# Substitutions in a nanobody against the bacterial UPF0235 protein EDR02_08970

Target sequence: MRAILSDHPDGAVIEILCQPGAVRNELVGVHSDALKIRLSAPPERGRANRMLCGYVAEVLGVSRGDVRVQSGTRSRRKRLLVVAKSAKDVLVKVADALHRQA

Starting nanobody, numbered sequentially along the chain: QVQLVESGGGLVQAGGSLRLACIASGRTSLIQAMAWFRQAPGKEREFVAAIRWRGGTTYYGESVKGRFTISRDNAKNTVYLQMNRLKPEDTAVYFCAAELINFPDPSDEDVYYFWGQGTQVTVSS

Predicted complex (target, then binder):
Amino acid sequence: MRAILSDHPDGAVIEILCQPGAVRNELVGVHSDALKIRLSAPPERGRANRMLCGYVAEVLGVSRGDVRVQSGTRSRRKRLLVVAKSAKDVLVKVADALHRQA
Amino acid sequence: QVQLVESGGGLVQAGGSLRLACIASGRTSLIQAMAWFRQAPGKEREFVAAIRWRGGTTYYGESVKGRFTISRDNAKNTVYLQMNRLKPEDTAVYFCAAELINFPDPSDEDVYYFWGQGTQVTVSS
């Protein structure tokens, strides 16, 4: 099974399952071997990708430029690169955010 | 982060018992499951047992079912592995691991990002 979070030479990679057109941005949890995220952006891919990176940067407490789509720009299933963070650092921030939403 | 420290390993004769403990510290409120894995020399790491933090559902590898029992003490952030009727093939380093975001398969080692340093269990004939 592919890891949802993995280390990368430039940081960490997150496997994302994106659901645009929602009422608000929120973390859902682990679904289909990915972190499922609801986004309030319309389904237009450029808008959804920009909102996704911004939301993830907010969740992780990093700059918007530090979260980039690595692959899957035309897909609901995406890989995001988080610059200069380890997979463990990202995991803790995601877990903390899920805990606070509960 | 989360830190895990194992204890309770040692040398025991076949048929004997040992109880391992794993104490978690740090961001322990985020823990969703804890598990034991083991690795014998020259072999791949093998799933032994896991327990969900909420609800307490337990999972066991086939080679240990009926002999080993995983349990937890909520107040102490500690997971135990009671190992009974030990066999020489149970000889291994036993590792404790923790998972933080509620992955669906707690026997999959790839879902565990936090690991202890391990404790040696040796079962003599």

Every structure and every effect on binding described here comes from computation, not from experiment.

## Candidate 1: p.Tyr113Phe + p.Phe114Gly

The starting nanobody is the first incumbent, or best design so far. Its CDR3 residue Tyr113 hydrogen-bonds to the backbone of target Leu5 and packs against Leu5 and Leu91, while Phe114 lies against the target's helical Lys88, Leu91 and Val92.

The candidate is predicted to bind much more weakly, and it has no reliable pose. Losing a hydroxyl and a whole aromatic ring probably undermines this patch, though the two effects cannot be separated.

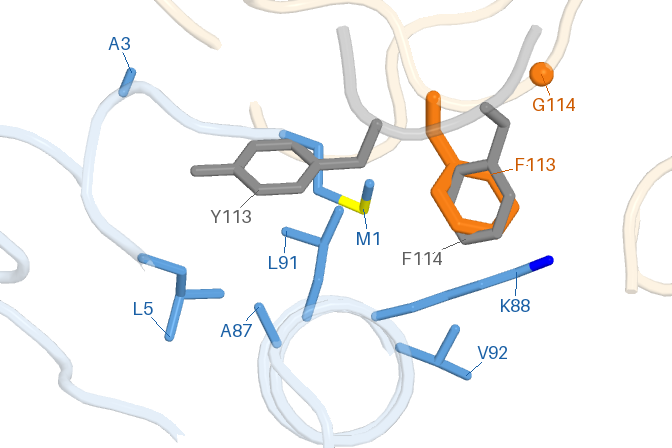
p.Tyr113Phe + p.Phe114Gly near target Leu5, Lys88, Leu91 and Val92, with old side chains gray, new ones orange and target residues blue. These views use one predicted model apiece and draw its polar contacts as dashes; the description keeps to bonds found in a majority of the models.

## Candidate 2: p.Arg27Ser + p.Pro104Val

Arg27 in CDR1 forms a salt bridge with target Asp96, and Pro104 in CDR3 grazes target Val30.

Predicted binding is much weaker. Ser27 makes no lasting contact, Val104 only brushes target Met1, and binder Leu100 picks up target Val92. The lost charge pair is a plausible cause, but removing the proline may also loosen the loop.

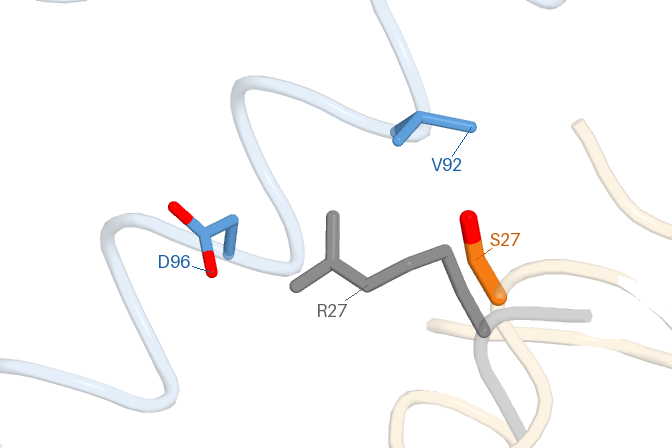
p.Arg27Ser with target Val92 and Asp96.

## Candidate 3: p.Leu100Pro + p.Ile101Ala

Both CDR3 residues rest against target Leu91 and Ala95, and Ile101 also reaches Val30 and Leu98.

This pair is predicted to bind far more weakly, with no dependable placement on the target. Alanine offers less nonpolar surface and proline restricts the backbone, so either could disrupt the hydrophobic packing.

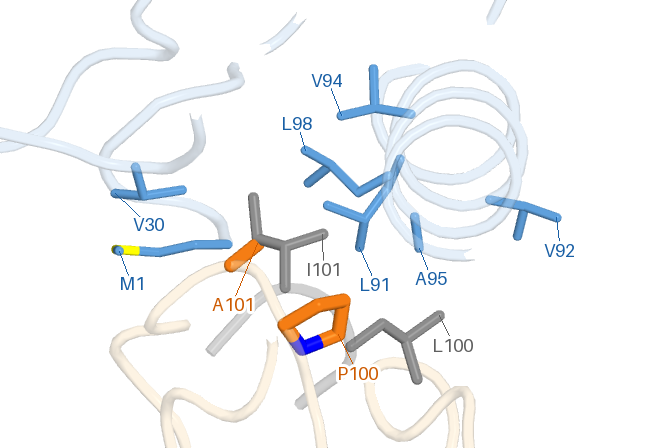
p.Leu100Pro + p.Ile101Ala beside target Val30, Leu91, Ala95 and Leu98.

## Candidate 4: p.Ile101Phe + p.Tyr113Met

In the incumbent, Ile101 fits among target Val30, Leu91, Ala95 and Leu98, while Tyr113 contacts Leu5 and Leu91.

The candidate is expected to bind much more weakly, and its pose is uncertain. Both replacements are hydrophobic, so that property alone seems insufficient. Phenylalanine may crowd its site, and methionine lacks tyrosine's ring and hydroxyl.

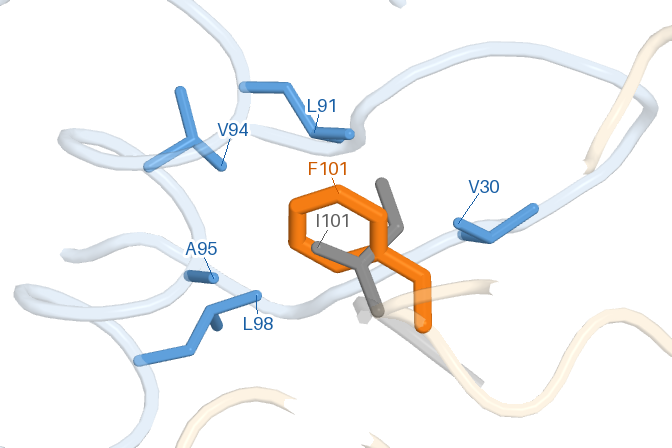
p.Ile101Phe laid onto the incumbent's pose, with target Val30, Leu91, Ala95 and Leu98.

## Candidate 5: p.Ser29Asp + p.Asp110Leu

Ser29 in CDR1 only skims target His99, and Asp110 in CDR3 just reaches target Met1.

The candidate is predicted to bind more tightly and becomes the incumbent, carrying both substitutions forward. Asp29 still skims His99, and Leu110 lightly touches target Met1 and Ala3. Leucine may suit those nonpolar neighbours better than a carboxylate does, but the contacts are faint and neither substitution can be credited alone.

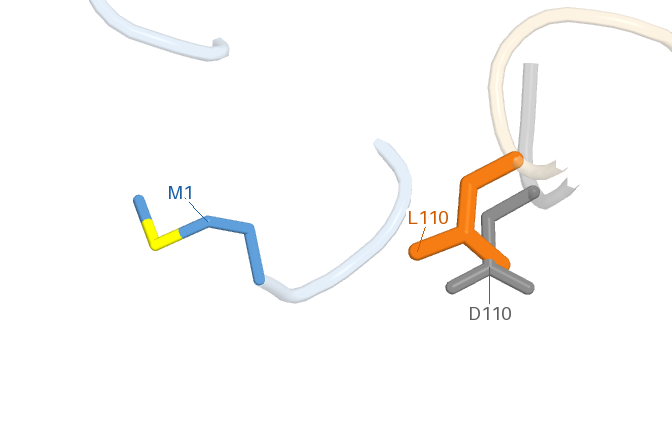
p.Asp110Leu next to target Met1.

## Candidate 6: p.Leu30Trp

The binder's Leu30, in CDR1, sits against Ala95, Asp96 and His99 of the target helix.

With tryptophan, the nanobody is predicted to bind far more weakly. No credible pose emerges, perhaps because the large indole cannot fit where leucine meets the helix.

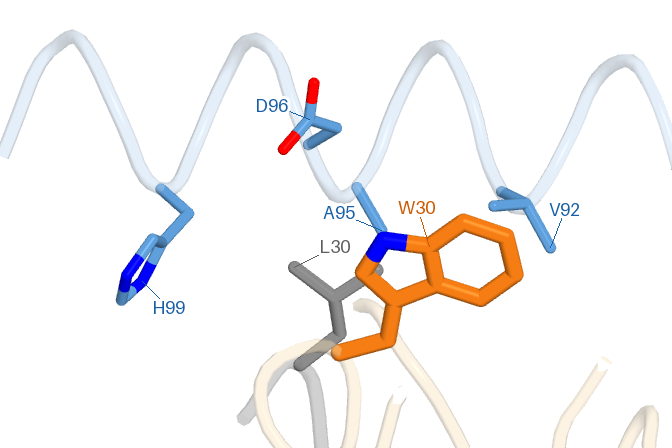
p.Leu30Trp laid onto the incumbent's pose, with target Val92, Ala95, Asp96 and His99.

## Candidate 7: p.Phe103Met

Phe103 in CDR3 covers target Ile4 and Val30.

Predicted binding is essentially unchanged, so the incumbent stays. Met103 keeps both contacts, and binder Leu100 adds one with target Val92. A flexible nonpolar chain can apparently stand in for the ring here.

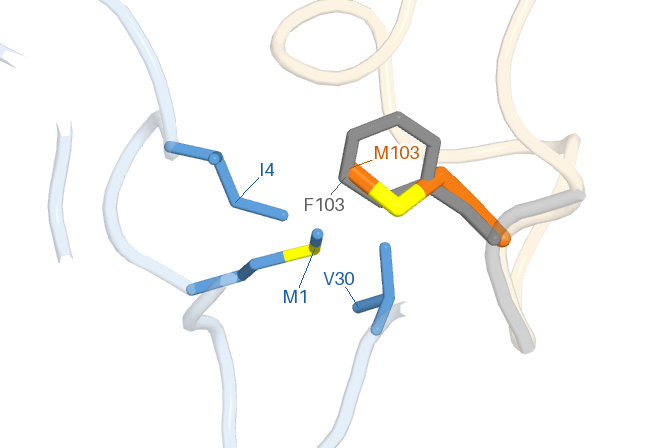
p.Phe103Met with target Met1, Ile4 and Val30.

## Candidate 8: p.Arg52Ser + p.Ile101Val

Arg52 in CDR2 has no consistent contact with the target, whereas Ile101 touches target Val30, Leu91, Ala95 and Leu98.

Together, the substitutions give a nanobody predicted to bind much more weakly. Ser52 also makes no stable contact. Val101 retains only Val30 and Leu91, and binder Phe114 loses target Leu91. The shorter side chain could be responsible, but so could an indirect effect of Arg52 on loop shape.

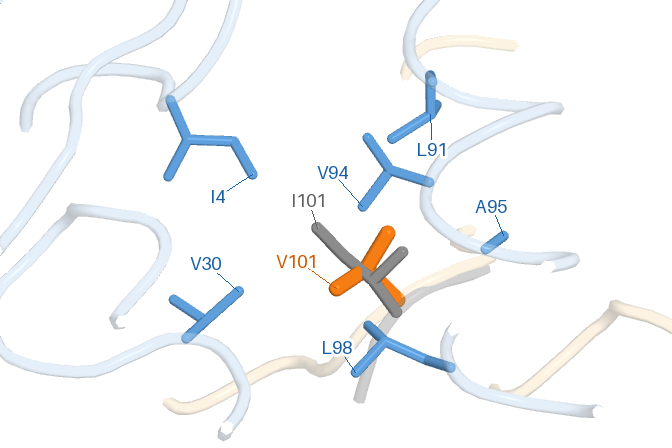
p.Ile101Val among target Val30, Leu91, Ala95 and Leu98.

## Candidate 9: p.Leu30Ala

This substitution shortens the binder leucine that meets target Ala95, Asp96 and His99.

The candidate is predicted to bind far more weakly and cannot be placed with confidence. Alanine probably leaves a gap against the helix. Taken with the tryptophan result, this suggests that the position needs a medium-sized side chain.

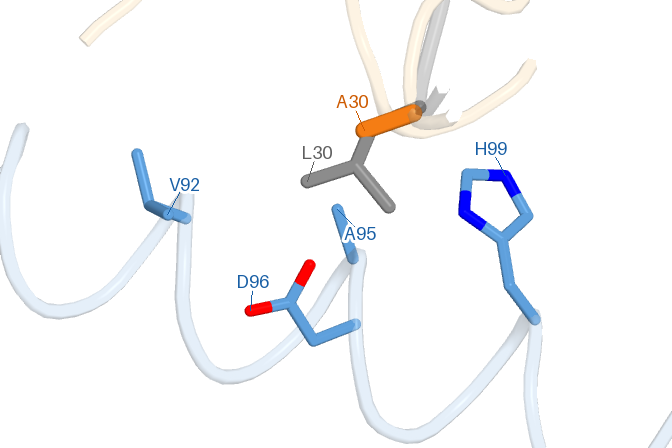
p.Leu30Ala near target Val92, Ala95, Asp96 and His99.

## Candidate 10: p.Arg27Lys + p.Arg54Tyr

Arg27 supplies the salt bridge to target Asp96, while Arg54 in CDR2 has no regular partner on the target.

Modelled binding is much weaker, and the nanobody adopts a different pose. Lys27 lies against target Ala102 instead of pairing with Asp96, and Tyr54 makes no persistent contact. Positive charge alone may not replace arginine's reach and hydrogen-bonding geometry, although p.Arg54Tyr could also drive the shift.

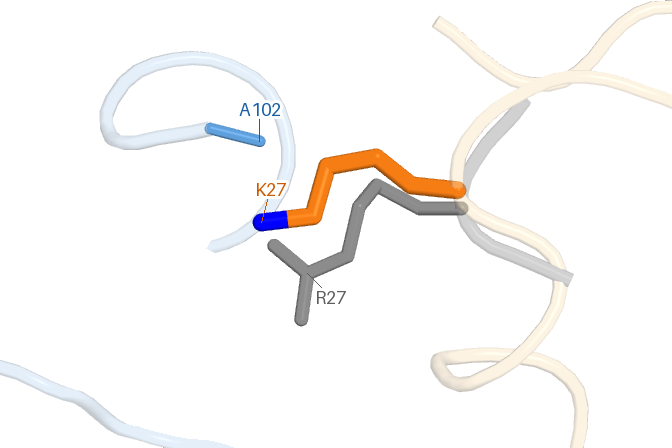
p.Arg27Lys with target Ala102, the old binder laid onto the new pose.

## Candidate 11: p.Pro106Ile

Pro106 lies in CDR3 and makes no sustained contact with the target.

The isoleucine variant is predicted to bind more tightly and takes over as the incumbent. Ile106 stays off the target too, so contacts do not explain the gain. Releasing proline's backbone constraint might let the loop settle more favorably.

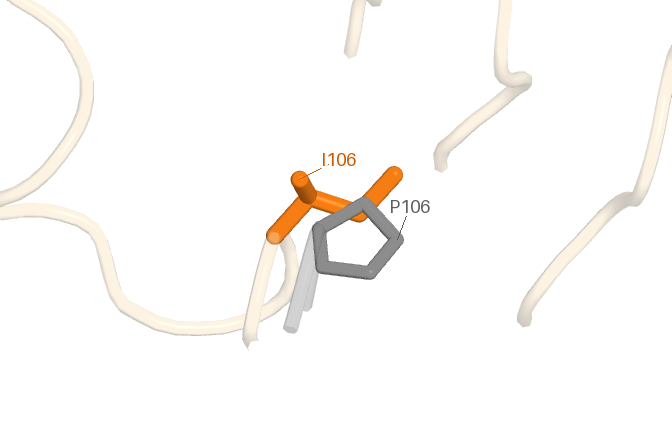
p.Pro106Ile, with no target residue close enough to be drawn.

## Candidate 12: p.Phe103Tyr

In the current incumbent, Phe103 nestles against target Met1, Ile4 and Val30.

Adding one hydroxyl yields a candidate predicted to bind far more weakly. The pose changes, leaving Tyr103 against target Lys88 and Leu91. Since methionine is tolerated here, the likely problem is fitting a polar group at the tip of a rigid ring into a nonpolar patch.

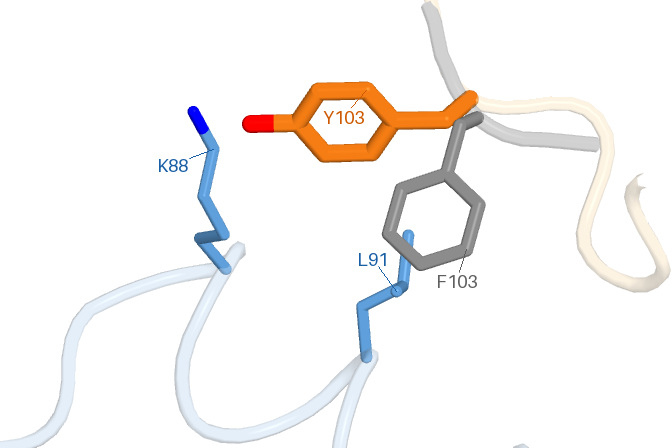
p.Phe103Tyr with target Lys88 and Leu91, the old binder laid onto the new pose.

## Candidate 13: p.Leu100Arg

The binder's Leu100 leans on target Leu91 and Ala95.

Arginine makes predicted binding much weaker, and no trustworthy pose is found. A long, charged side chain is probably costly to bury against this hydrophobic face of the helix.

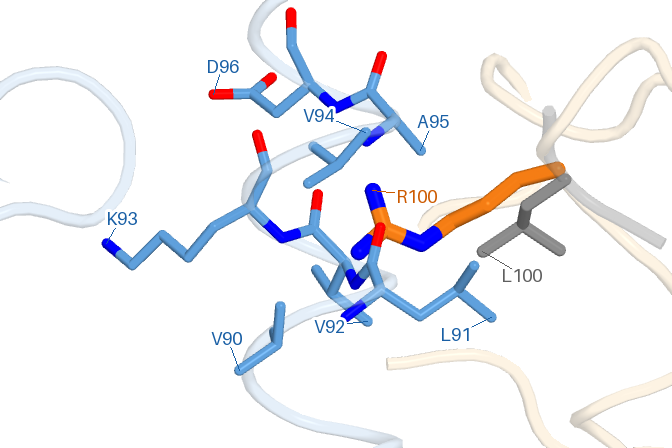
p.Leu100Arg laid onto the incumbent's pose, with target Leu91, Val92, Ala95 and Asp96.

## Candidate 14: p.Tyr113Arg

Besides hydrogen-bonding to the backbone of target Leu5, Tyr113 now packs against Leu5, Ala87 and Leu91.

This candidate is expected to bind far more weakly, with its pose unresolved. Arginine can donate hydrogen bonds, but it brings charge into nonpolar surroundings. The site may need tyrosine's combination of ring and hydroxyl, which all the replacements tried here lack.

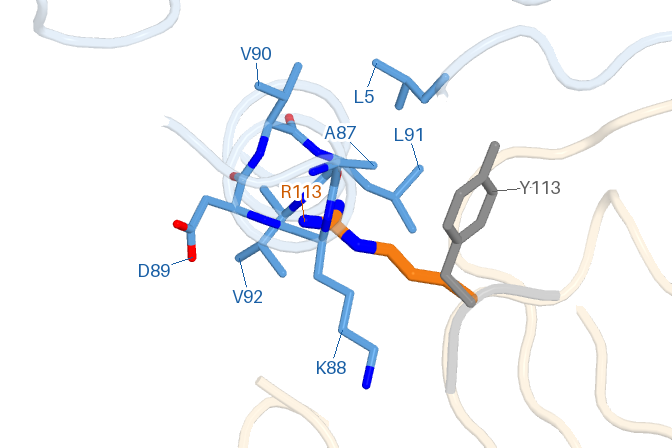
p.Tyr113Arg laid onto the incumbent's pose, with target Leu5, Ala87 and Leu91.

## Candidate 15: p.Asp108Ser

Asp108 in CDR3 rests against target Met1.

With serine, the nanobody is predicted to bind more tightly, and it becomes the incumbent. Ser108 has no steady contact with the target, so new packing does not account for the gain. Removing a carboxylate from beside methionine's nonpolar side chain may lower the cost of shedding water.

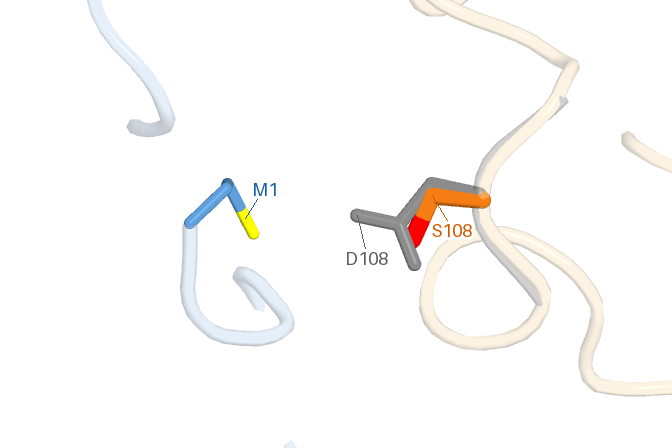
p.Asp108Ser near target Met1.

## Candidate 16: p.Ile101Val

Ile101 now contacts target Ile4, Val30, Leu91, Ala95 and Leu98.

The candidate is predicted to bind about as tightly as the incumbent, which is retained. Val101 gives up Ile4 but keeps the other contacts, so a slightly smaller branched side chain seems adequate. This points toward p.Arg52Ser as a cause of the loss in candidate 8, although the intervening CDR3 substitutions leave that uncertain.

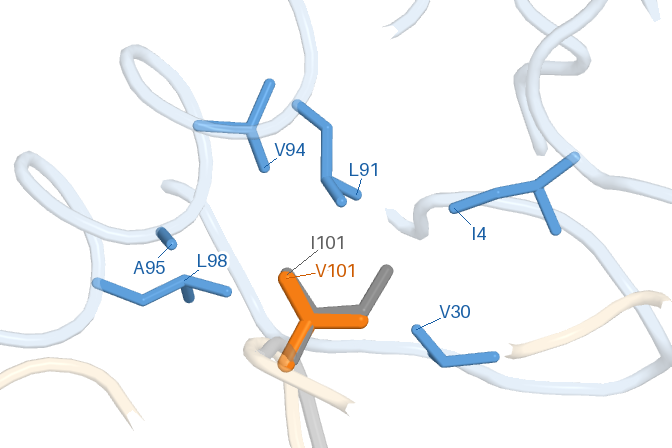
p.Ile101Val with target Ile4, Val30, Leu91, Ala95 and Leu98.

## The final design

Candidate 15 is the best design overall: QVQLVESGGGLVQAGGSLRLACIASGRTDLIQAMAWFRQAPGKEREFVAAIRWRGGTTYYGESVKGRFTISRDNAKNTVYLQMNRLKPEDTAVYFCAAELINFPDISSELVYYFWGQGTQVTVSS

It carries p.Ser29Asp + p.Pro106Ile + p.Asp108Ser + p.Asp110Leu. It is predicted to bind much more tightly than the starting nanobody, and its interface is modelled with confidence. Binder Leu110 now packs against target Met1, and Pro104 against target Val30.

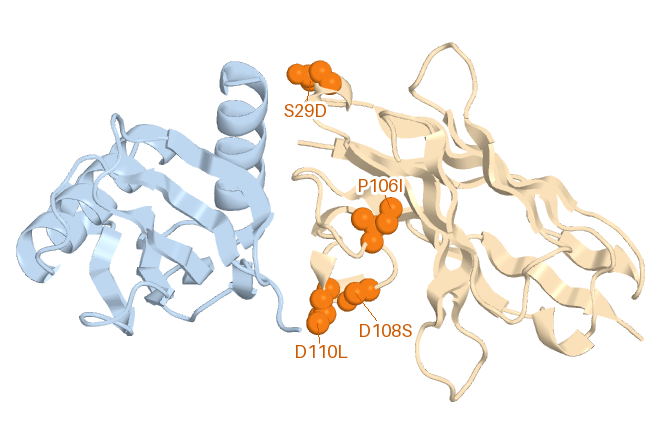
The final complex, with the target pale blue, the binder pale orange and side chains that differ from the start shown as orange spheres.

## What this target wants from a binder

The predictions favor closely fitted nonpolar side chains against the target's helix and neighbouring Ile4, Leu5 and Val30. On the binder, that means leucine at positions 30 and 100, isoleucine or valine at 101, and phenylalanine or methionine at 103. They also favor keeping Tyr113 for its packing and hydrogen bond to target Leu5, Phe114 against target Lys88, Leu91 and Val92, and Arg27 opposite target Asp96. The evidence for Phe114 and Arg27 comes only from paired substitutions. Framework Gln1 hydrogen-bonds to target Asp89, but its importance is untested.

The predictions argue against much larger or smaller residues at binder position 30, arginine at 100 or 113, and tyrosine at 103. Even Arg52, away from the target, merits caution. The predicted gains all come from the margins of the interface, favoring an intact core, isoleucine over proline at 106, and uncharged CDR3 side chains near target Met1.